# A minibinder at a tryptophan-edged site

A tryptophan projects from a helix at one edge of this site, offering a broad ring for a binder to lean against. Beyond it lies a mixed surface of helices, strands and loops. The target is a nucleotidyltransferase domain-containing protein from an Anaerolineales bacterium, and the binder is a helical miniprotein of 92 residues.

Target sequence: MIESLMQLSHLSASERLALTELLNRLEREYDHIVLQVILYGSSVRGDRSPDSDVDLLIVTCSDDWRTQEPLRFLIAHLSTQHDVFLSPWIISLERFERLRQNQSLLYDRIGQEGLVLLRLSQQPVVKV

Starting binder: MEEEEEEEEERERRKEAFAIVRKRKKNFPPHLRELIEEIIEGYAKISPEVLYSLIDQFEIVVYMVEYGKLSNDKRFERKLERFLRKLEKRLQ

Structure prediction before any mutation:
């Protein structure tokens, strides 16, 4: 489920701690909403600056804004608490799959470099 | 027909998200408020996938501004401006 975040050499200690708390919280309290969390971008490639954000794709079961809003507040809280920049993209599986069909450049990048940090669904989800 | 319903649903989500950001614009330092409006206007015209990613980032920034004021962290405004300029560059 959660691979060792200590092996993410491109992340700072504060970033790894914030991610660990986020993933634990999502698994315990939001397993009815969150299907998958994927790390992408410079955090995986390693071409980071000191002010780089941590790009996260958070795949949910619904695009309902009210359902997704608690996730945004949690991420903002953890980002502030640990003085890091967690930068989420929160999107339902259904909508994300429609973007795949349109062959967006962002989707292709996630498929090439994405690293699954959390999988809460036994159903097929975004493949990386 | 299914595409027309999806476009209308997406427009409503964009409207709601931007309304939230605009309502909280006063939490931003005064010199950054015009930049926020320029970013919102630019992002209203871009692709859905870019918009969804950036709306989430806007909401995070708004909440961080609220936390930053409570923490009295004077460096927070420079971090906020840097982040907003990063979003602005993604319009290009």
């Amino acid at each position: 489920m959660i691979e060792s975040l200590m092996q993410l050499s491109h992340l700072s200690a504060s970033e790894r701690l914030a991610l660990t708390e986020l993933l634990n919280r999502l698994e315990r309290e939001y397993d009815h909403i969150v299907l998958q969390v994927i790390l992408y971008g410079s955090s995986v490639r390693g071409d980071r600056s000191p002010d780089s954000d941590v790009d996260l794709l958070i795949v949910t079961c619904s695009d309902d804004w009210r359902t997704q809003e608690p996730l945004r507040f949690l991420i903002a809280h953890l980002s502030t608490q640990h003085d890091v920049f967690l930068s989420p993209w929160i999107i339902s599986l259904e909508r994300f799959e429609r973007l795949r069909q349109n062959q967006s450049l962002l989707y292709d990048r996630i498929g090439q470099e994405g690293l699954v940090l959390l999988r809460l669904s036994q159903q097929p989800v975004v493949k990386v | 027909m299914e595409e027309e319903e999806e476009e209308e649903e997406e427009r409503e989500r964009r409207k709601e998200a931007f309304a939230i950001v605009r309502k909280r614009k006063k939490n931003f330092p005064p010199h950054l408020r015009e930049l926020i409006e320029e970013i919102i206007e630019g992002y209203a015209k871009i692709s859905p996938e870019v918009l969804y990613s950036l709306i989430d980032q806007f909401e995070i920034v708004v909440y961080m501004v609220e936390y930053g004021k409570l923490s009295n962290d004077k460096r927070f405004e420079r971090k906020l401006e840097r982040f907003l300029r990063k979003l602005e560059k993604r319009l290009q």

All structures and effects here come from computation, and none from experiment. Each trial makes substitutions in the parent sequence, meaning the best binder so far. The binder's third helix crosses the middle of the site, flanked by its first and fourth.

## Around target Trp65 and Arg72

Trial 1. In what direction, if any, do p.Ile20Arg, p.Tyr52His and p.Glu59Phe move binding?

Prediction: Upward, and this becomes the parent sequence. Binder position 20, in the first helix, trades contact with target Trp65 for a salt bridge to target Glu69. In the third helix, Phe59 meets that tryptophan, whereas the glutamate lay against target Arg72, and His52 only grazes target Trp89 and Arg95. Pairing opposite charges and pairing rings are both plausible gains, but we cannot separate them.

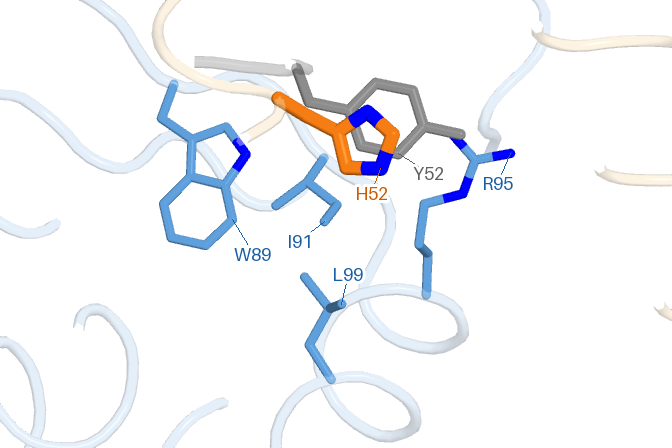
Binder p.Tyr52His near target Trp89, Arg95 and Leu99, with the old side chain gray, the new one orange and the target's residues blue. The close-ups each come from a single predicted structure, whose polar contacts are dashed; the text follows the consensus of the predictions, so the two can differ.

Trial 2. If we make p.Tyr63Phe and p.Arg75Phe, do we lose affinity?

Prediction: No, affinity is about the same, and the parent sequence stays. Binder position 63 loses its hydrogen bond to target Glu69, but the ring still rests against target Arg72 and Phe73 in a shifted pose. In the fourth helix, position 75 gives up its salt bridge to target Asp83. Neither polar link seems essential here.

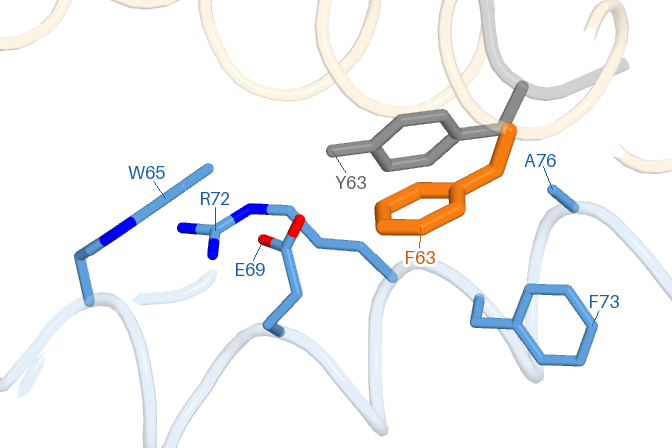
Binder p.Tyr63Phe beside target Glu69, Arg72 and Phe73.

Trial 3. Were the binder to carry p.Asp56Ile, p.Phe59Tyr and p.Asp73Lys, how would it fare?

Prediction: Likely far worse than the parent sequence, with no reliable placement on the target. Binder Asp56 normally forms a salt bridge with target Arg72 and a hydrogen bond to the backbone of target Ile90, and isoleucine can do neither. That is a plausible cause, though the hydroxyl added near target Trp65 or the charge reversal in the binder's loop may contribute.

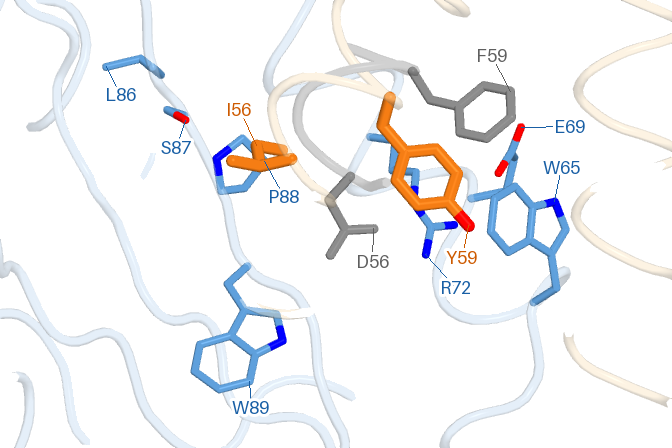
Binder p.Asp56Ile and p.Phe59Tyr, laid onto the earlier pose, near target Trp65, Arg72 and Pro88.

Trial 4. Do p.Arg13Met and p.Asp56Asn enhance binding?

Prediction: No, binding is essentially unaltered, and the parent sequence stands. Binder Met13 touches target Trp65, as the arginine did. The pose shifts, and binder Asn56 replaces the salt bridge to target Arg72 with a hydrogen bond while losing the backbone bond. A small polar group may therefore suffice at 56, even without a charge.

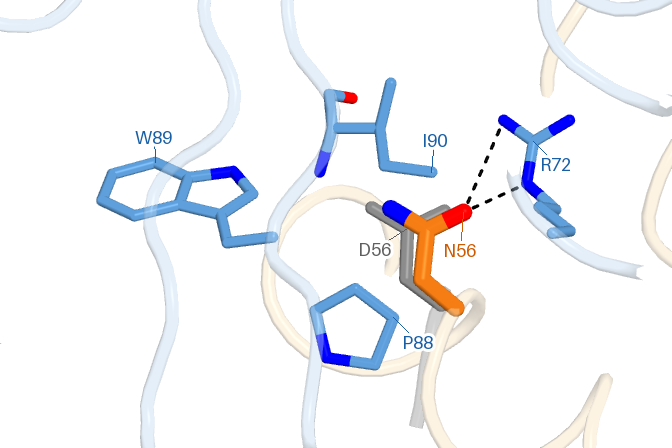
Binder p.Asp56Asn among target Arg72, Pro88 and Ile90.

## Along the binder's third helix

Trial 5. What do p.Ile60Phe and p.Leu80Phe do to affinity?

Prediction: They lower it sharply, and no credible complex emerges, so both are dropped. Binder Ile60 nestles among target Arg72, Ile75, Ala76 and Pro88, where a phenyl ring may be too bulky. Binder Leu80 only brushes target Phe85, although enlarging it could disturb the binder's own core.

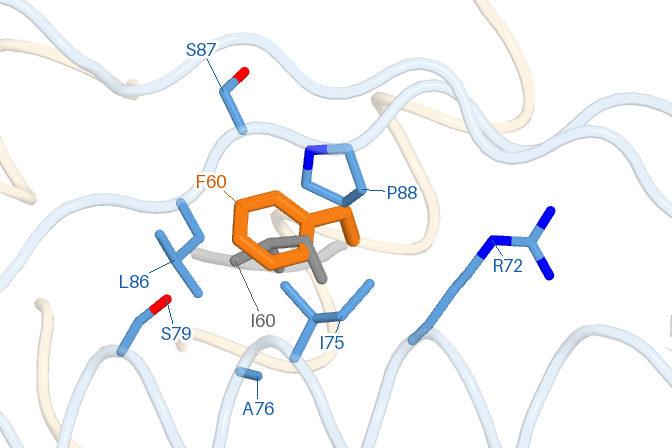
Binder p.Ile60Phe among target Arg72, Ile75, Ala76 and Pro88.

Trial 6. How is the thermodynamic favourability of binding affected by p.His52Phe and p.Arg75Asn?

Prediction: It is about unchanged, so we keep the parent sequence. Binder Phe52 reaches target Leu99, a natural hydrophobic partner. Binder Asn75 merely skims target Asp83, but binder Lys79 takes over the salt bridge, which may offset the loss.

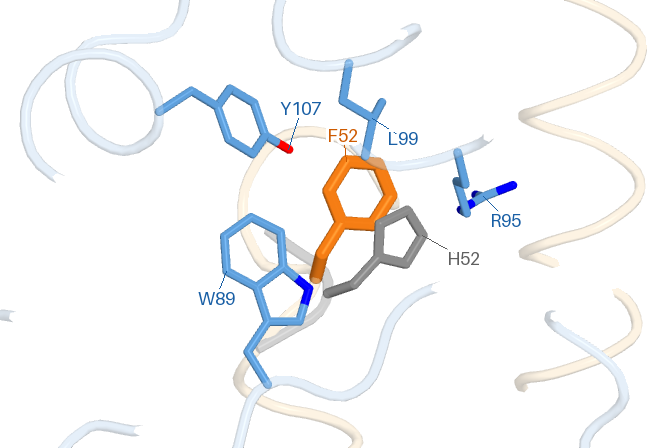
Binder p.His52Phe near target Trp89, Arg95 and Leu99.

Trial 7. Which way do p.Gln57Ala and p.Met64Glu move binding?

Prediction: Steeply downward, with no dependable pose, and neither is kept. Binder Gln57 has only slight contact with target Ser87 and Pro88, while binder Met64 lies against target Ala76, Ser79 and Phe85. Burying a carboxylate on that uncharged patch is the likelier problem.

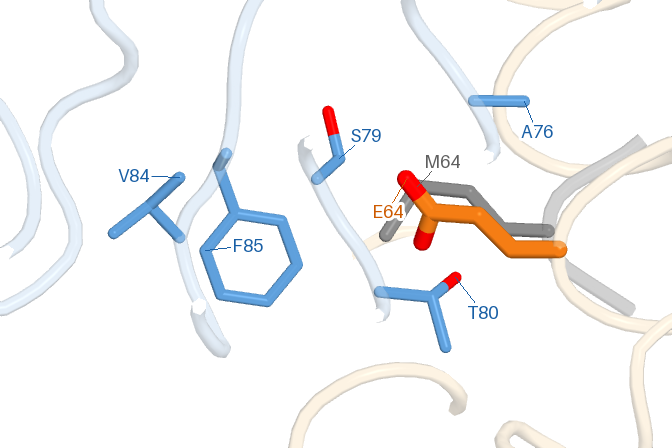
Binder p.Met64Glu facing target Ala76, Ser79 and Phe85.

## The flanks of the site

Trial 8. If we make p.Arg13Tyr and p.Ser53Glu, does affinity suffer?

Prediction: No, we gain a great deal, and this is the new parent sequence. Binder Tyr13 sets an aromatic ring against target Trp65, which binder Glu16 and Arg20 now also touch, and Glu16 pairs with target Arg66. The longer side chain at binder position 53 reaches target Leu106, where serine touched target Trp89. Fuller coverage of Trp65 could explain the gain, but neither substitution is tested alone.

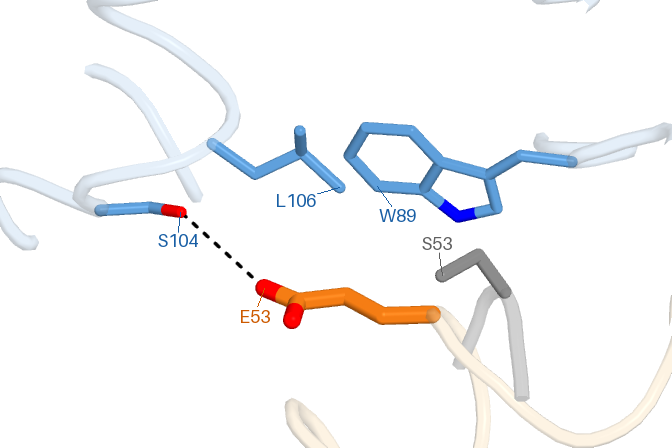
Binder p.Ser53Glu near target Trp89, Ser104 and Leu106.

Trial 9. How would a binder carrying p.Arg20Leu, p.Arg75Val and p.Lys79Trp fare?

Prediction: Likely much worse than the parent sequence, which we retain. Binder positions 20, 75 and 79 lose their salt bridges to target Glu69, Asp83 and Asp53, respectively. Binder Trp79 does settle against target Ser79, Phe85 and Leu86, but the pose shifts and binder Met64 leaves Phe85. The new hydrophobic contact apparently cannot repay these losses.

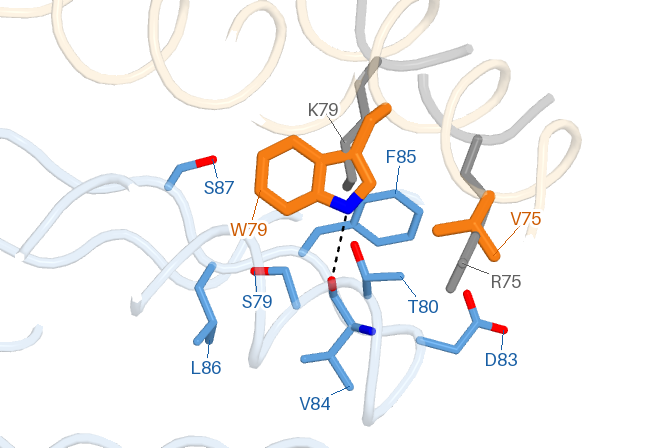
Binder p.Lys79Trp and p.Arg75Val near target Asp83, Val84 and Phe85, with the old binder laid onto the new pose.

Trial 10. Do p.Glu16Tyr and p.Glu53Gln enhance binding?

Prediction: No, they reduce it greatly and are discarded. Binder Tyr16 stays on target Trp65 but cannot form the salt bridge to target Arg66. Binder Gln53 keeps target Leu106 and adds Trp89, so it shows no obvious local loss. The pose shifts, perhaps because another large ring crowds Trp65.

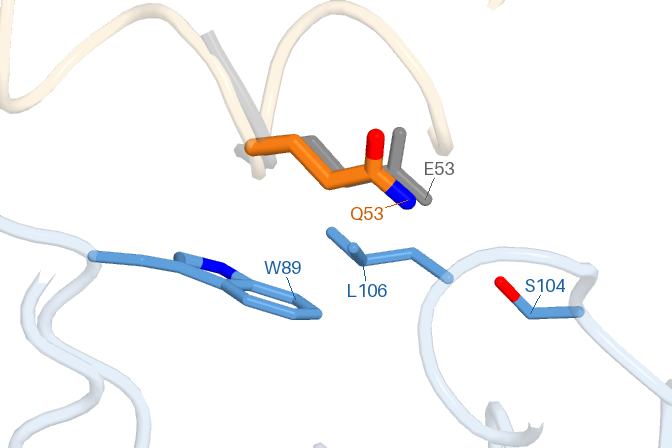
Binder p.Glu53Gln near target Trp89 and Leu106.

## The target's helical face

Trial 11. What do p.Phe59Glu and p.Arg75Phe do to affinity?

Prediction: They lower it severely, leaving no trustworthy pose, and the parent sequence remains. Binder Phe59 spans target Trp65 and Arg72, while binder Arg75 contacts target Asp83 and Phe85. Because p.Arg75Phe was tolerated in trial 2, suspicion falls on the acid at 59. Yet the starting binder docks with that glutamate, so context probably matters.

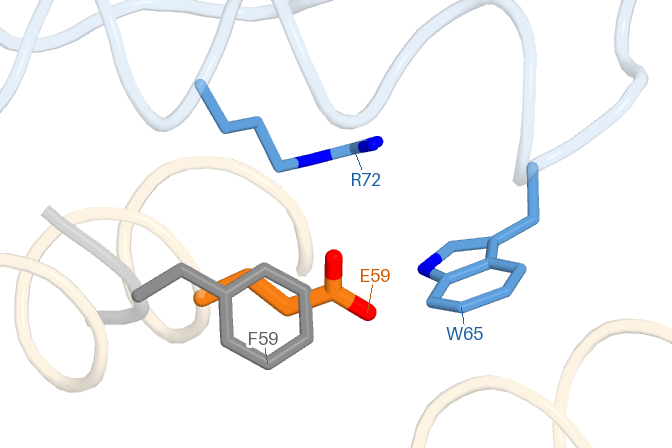
Binder p.Phe59Glu beside target Trp65 and Arg72.

Trial 12. How does the favourability of binding respond to p.Glu49Tyr and p.Tyr63Asn?

Prediction: It falls a long way, with no convincing placement, and both are set aside. Asparagine cannot cover target Glu69, Arg72 and Phe73 as binder Tyr63 does. Since phenylalanine was tolerated there, the ring may be what counts. We cannot exclude harm from binder Tyr49, at the position that touches target Leu99.

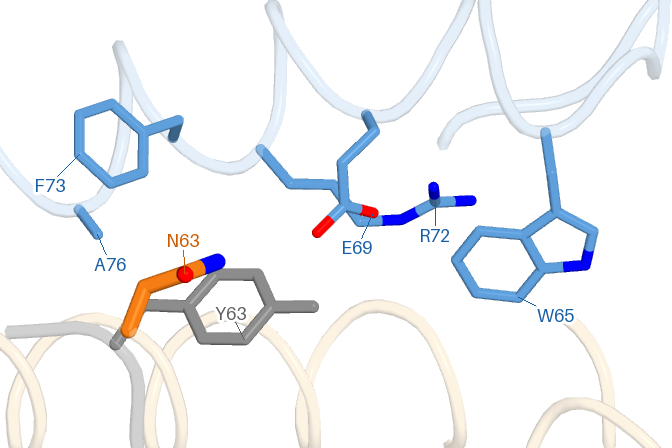
Binder p.Tyr63Asn beside target Glu69, Arg72 and Phe73.

Trial 13. In what direction do p.Glu9Arg and p.Val61Ile move binding?

Prediction: Upward, and both join the parent sequence. Neither position holds a lasting contact with the target before or after, so direct contacts do not explain the gain. Elsewhere, binder Glu10 pairs with target Arg95 and binder Tyr13 hydrogen-bonds to target Gln68, while the bridge to target Arg66 disappears. The effect may be indirect.

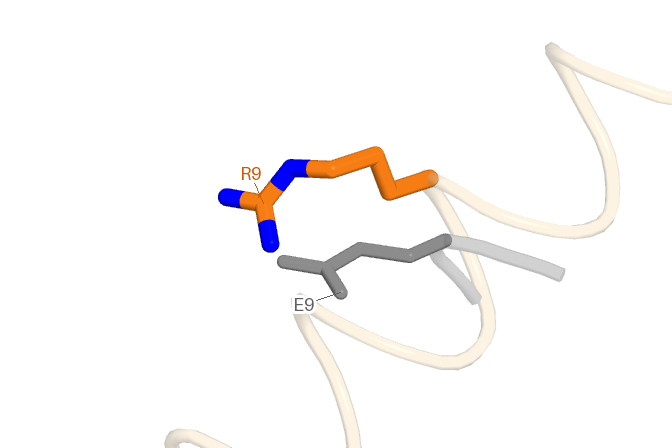
Binder p.Glu9Arg, with no target residue close enough to be drawn.

Trial 14. With p.Arg20Phe, p.Asp56Phe and p.Arg75Asn, do we lose affinity?

Prediction: Yes, heavily, and none is carried forward. Binder positions 20, 56 and 75 forfeit their salt bridges to target Glu69, Arg72 and Asp83, respectively. In a shifted pose, binder Phe56 lies against target Ile75, Ala76 and Pro88, where binder Ile60 normally sits. This fits a preference for polarity at 56, without isolating it.

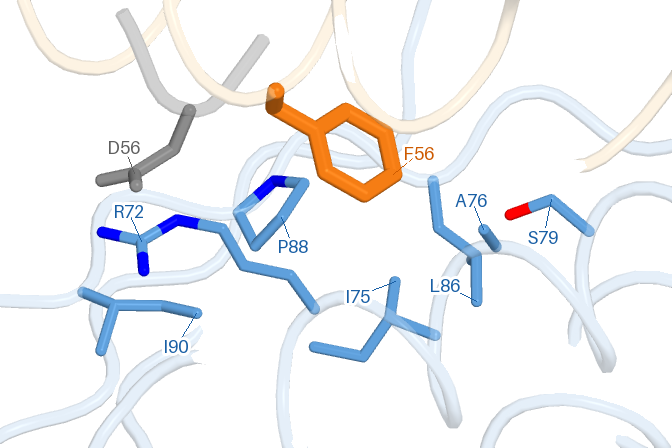
Binder p.Asp56Phe near target Arg72, Ile75, Ala76 and Pro88.

## By target Phe73, Phe85 and Trp89

Trial 15. Were the binder to carry p.Ile46Val and p.Tyr67Phe, how would it fare?

Prediction: Likely better than the parent sequence, which it replaces. Binder position 46 sits in a loop and makes no regular target contact. Binder Phe67 rests on target Phe73, Ala76, His77 and Thr80, just as the tyrosine did. Removing the hydroxyl might ease burial of the ring, but the contacts offer no clear explanation.

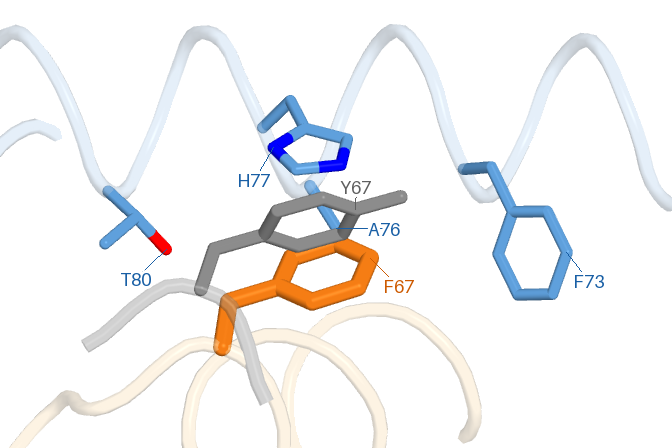
Binder p.Tyr67Phe against target Phe73, Ala76, His77 and Thr80.

Trial 16. Do p.Ile55Leu and p.Phe76Trp enhance binding?

Prediction: No, they reduce it markedly, and the parent sequence is kept. Binder position 55 loses a faint touch on target Arg72. Binder Trp76 fails to keep the phenylalanine's contact with target Phe85, and binder Arg78 loses its salt bridge to target Asp51. The larger ring may unsettle the fourth helix.

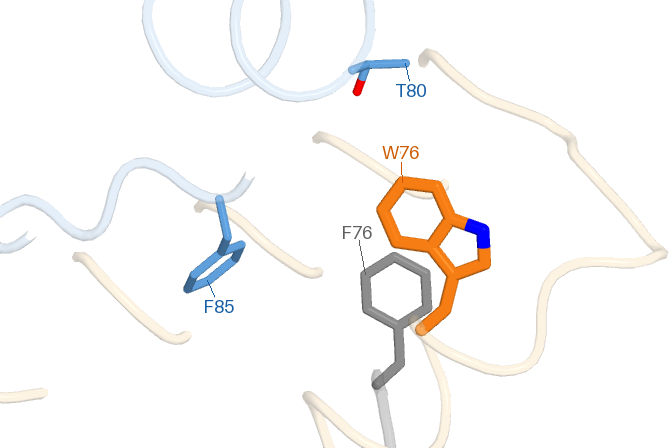
Binder p.Phe76Trp near target Thr80 and Phe85.

Trial 17. What do p.Glu53Gln and p.Phe59Gln do to affinity?

Prediction: Nothing meaningful, so the parent sequence holds. Binder Gln53 keeps target Trp89 and Leu106, suggesting that charge there is dispensable and pointing to p.Glu16Tyr in trial 10. Binder Gln59 leaves target Trp65 but hydrogen-bonds to target Arg72, which may compensate for the missing ring.

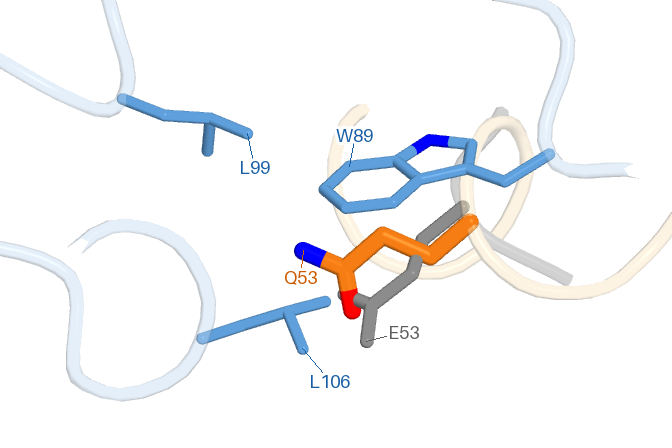
Binder p.Glu53Gln near target Trp89, Leu99 and Leu106.

## The interface as a whole

The best design comes from trial 15 and carries the substitutions of trials 1, 8, 13 and 15. It is predicted to bind far better than the starting binder, with a confidently modelled interface.

Final binder: MEEEEEEEREREYRKEAFARVRKRKKNFPPHLRELIEEIIEGYAKVSPEVLHELIDQFFIIVYMVEFGKLSNDKRFERKLERFLRKLEKRLQ

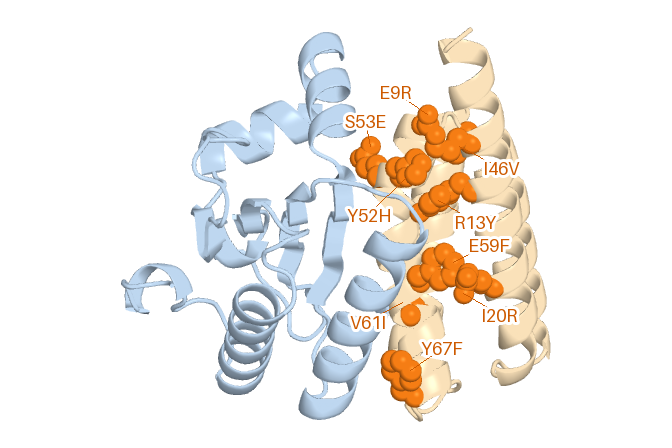
The whole final complex, with the target pale blue, the binder pale orange and the side chains that differ from the start as orange spheres.

What does this target want? Every trial combines substitutions, so single positions remain matters of inference. At the centre, the predictions favor a small polar residue at binder position 56, aspartate or asparagine, facing target Arg72. They favor nonpolar side chains along the same helix: isoleucine at 60, methionine at 64, an aromatic ring at 63 and phenylalanine at 67.

At the edges, they favor surrounding target Trp65 with binder Tyr13, Glu16, Arg20 and Phe59, though glutamine can serve at 59. Glutamate or glutamine at binder position 53 reaches target Trp89 and Leu106, and binder Phe76 suits target Phe85. Basic side chains at binder positions 20, 78 and 79 complement target Glu69, Asp51 and Asp53, while 75 is more forgiving.

The predictions argue against a hydrophobic residue at binder position 56, an acid at 59 or 64, loss of the ring at 63, extra bulk at 16, 60 or 76, and giving up several salt bridges at once.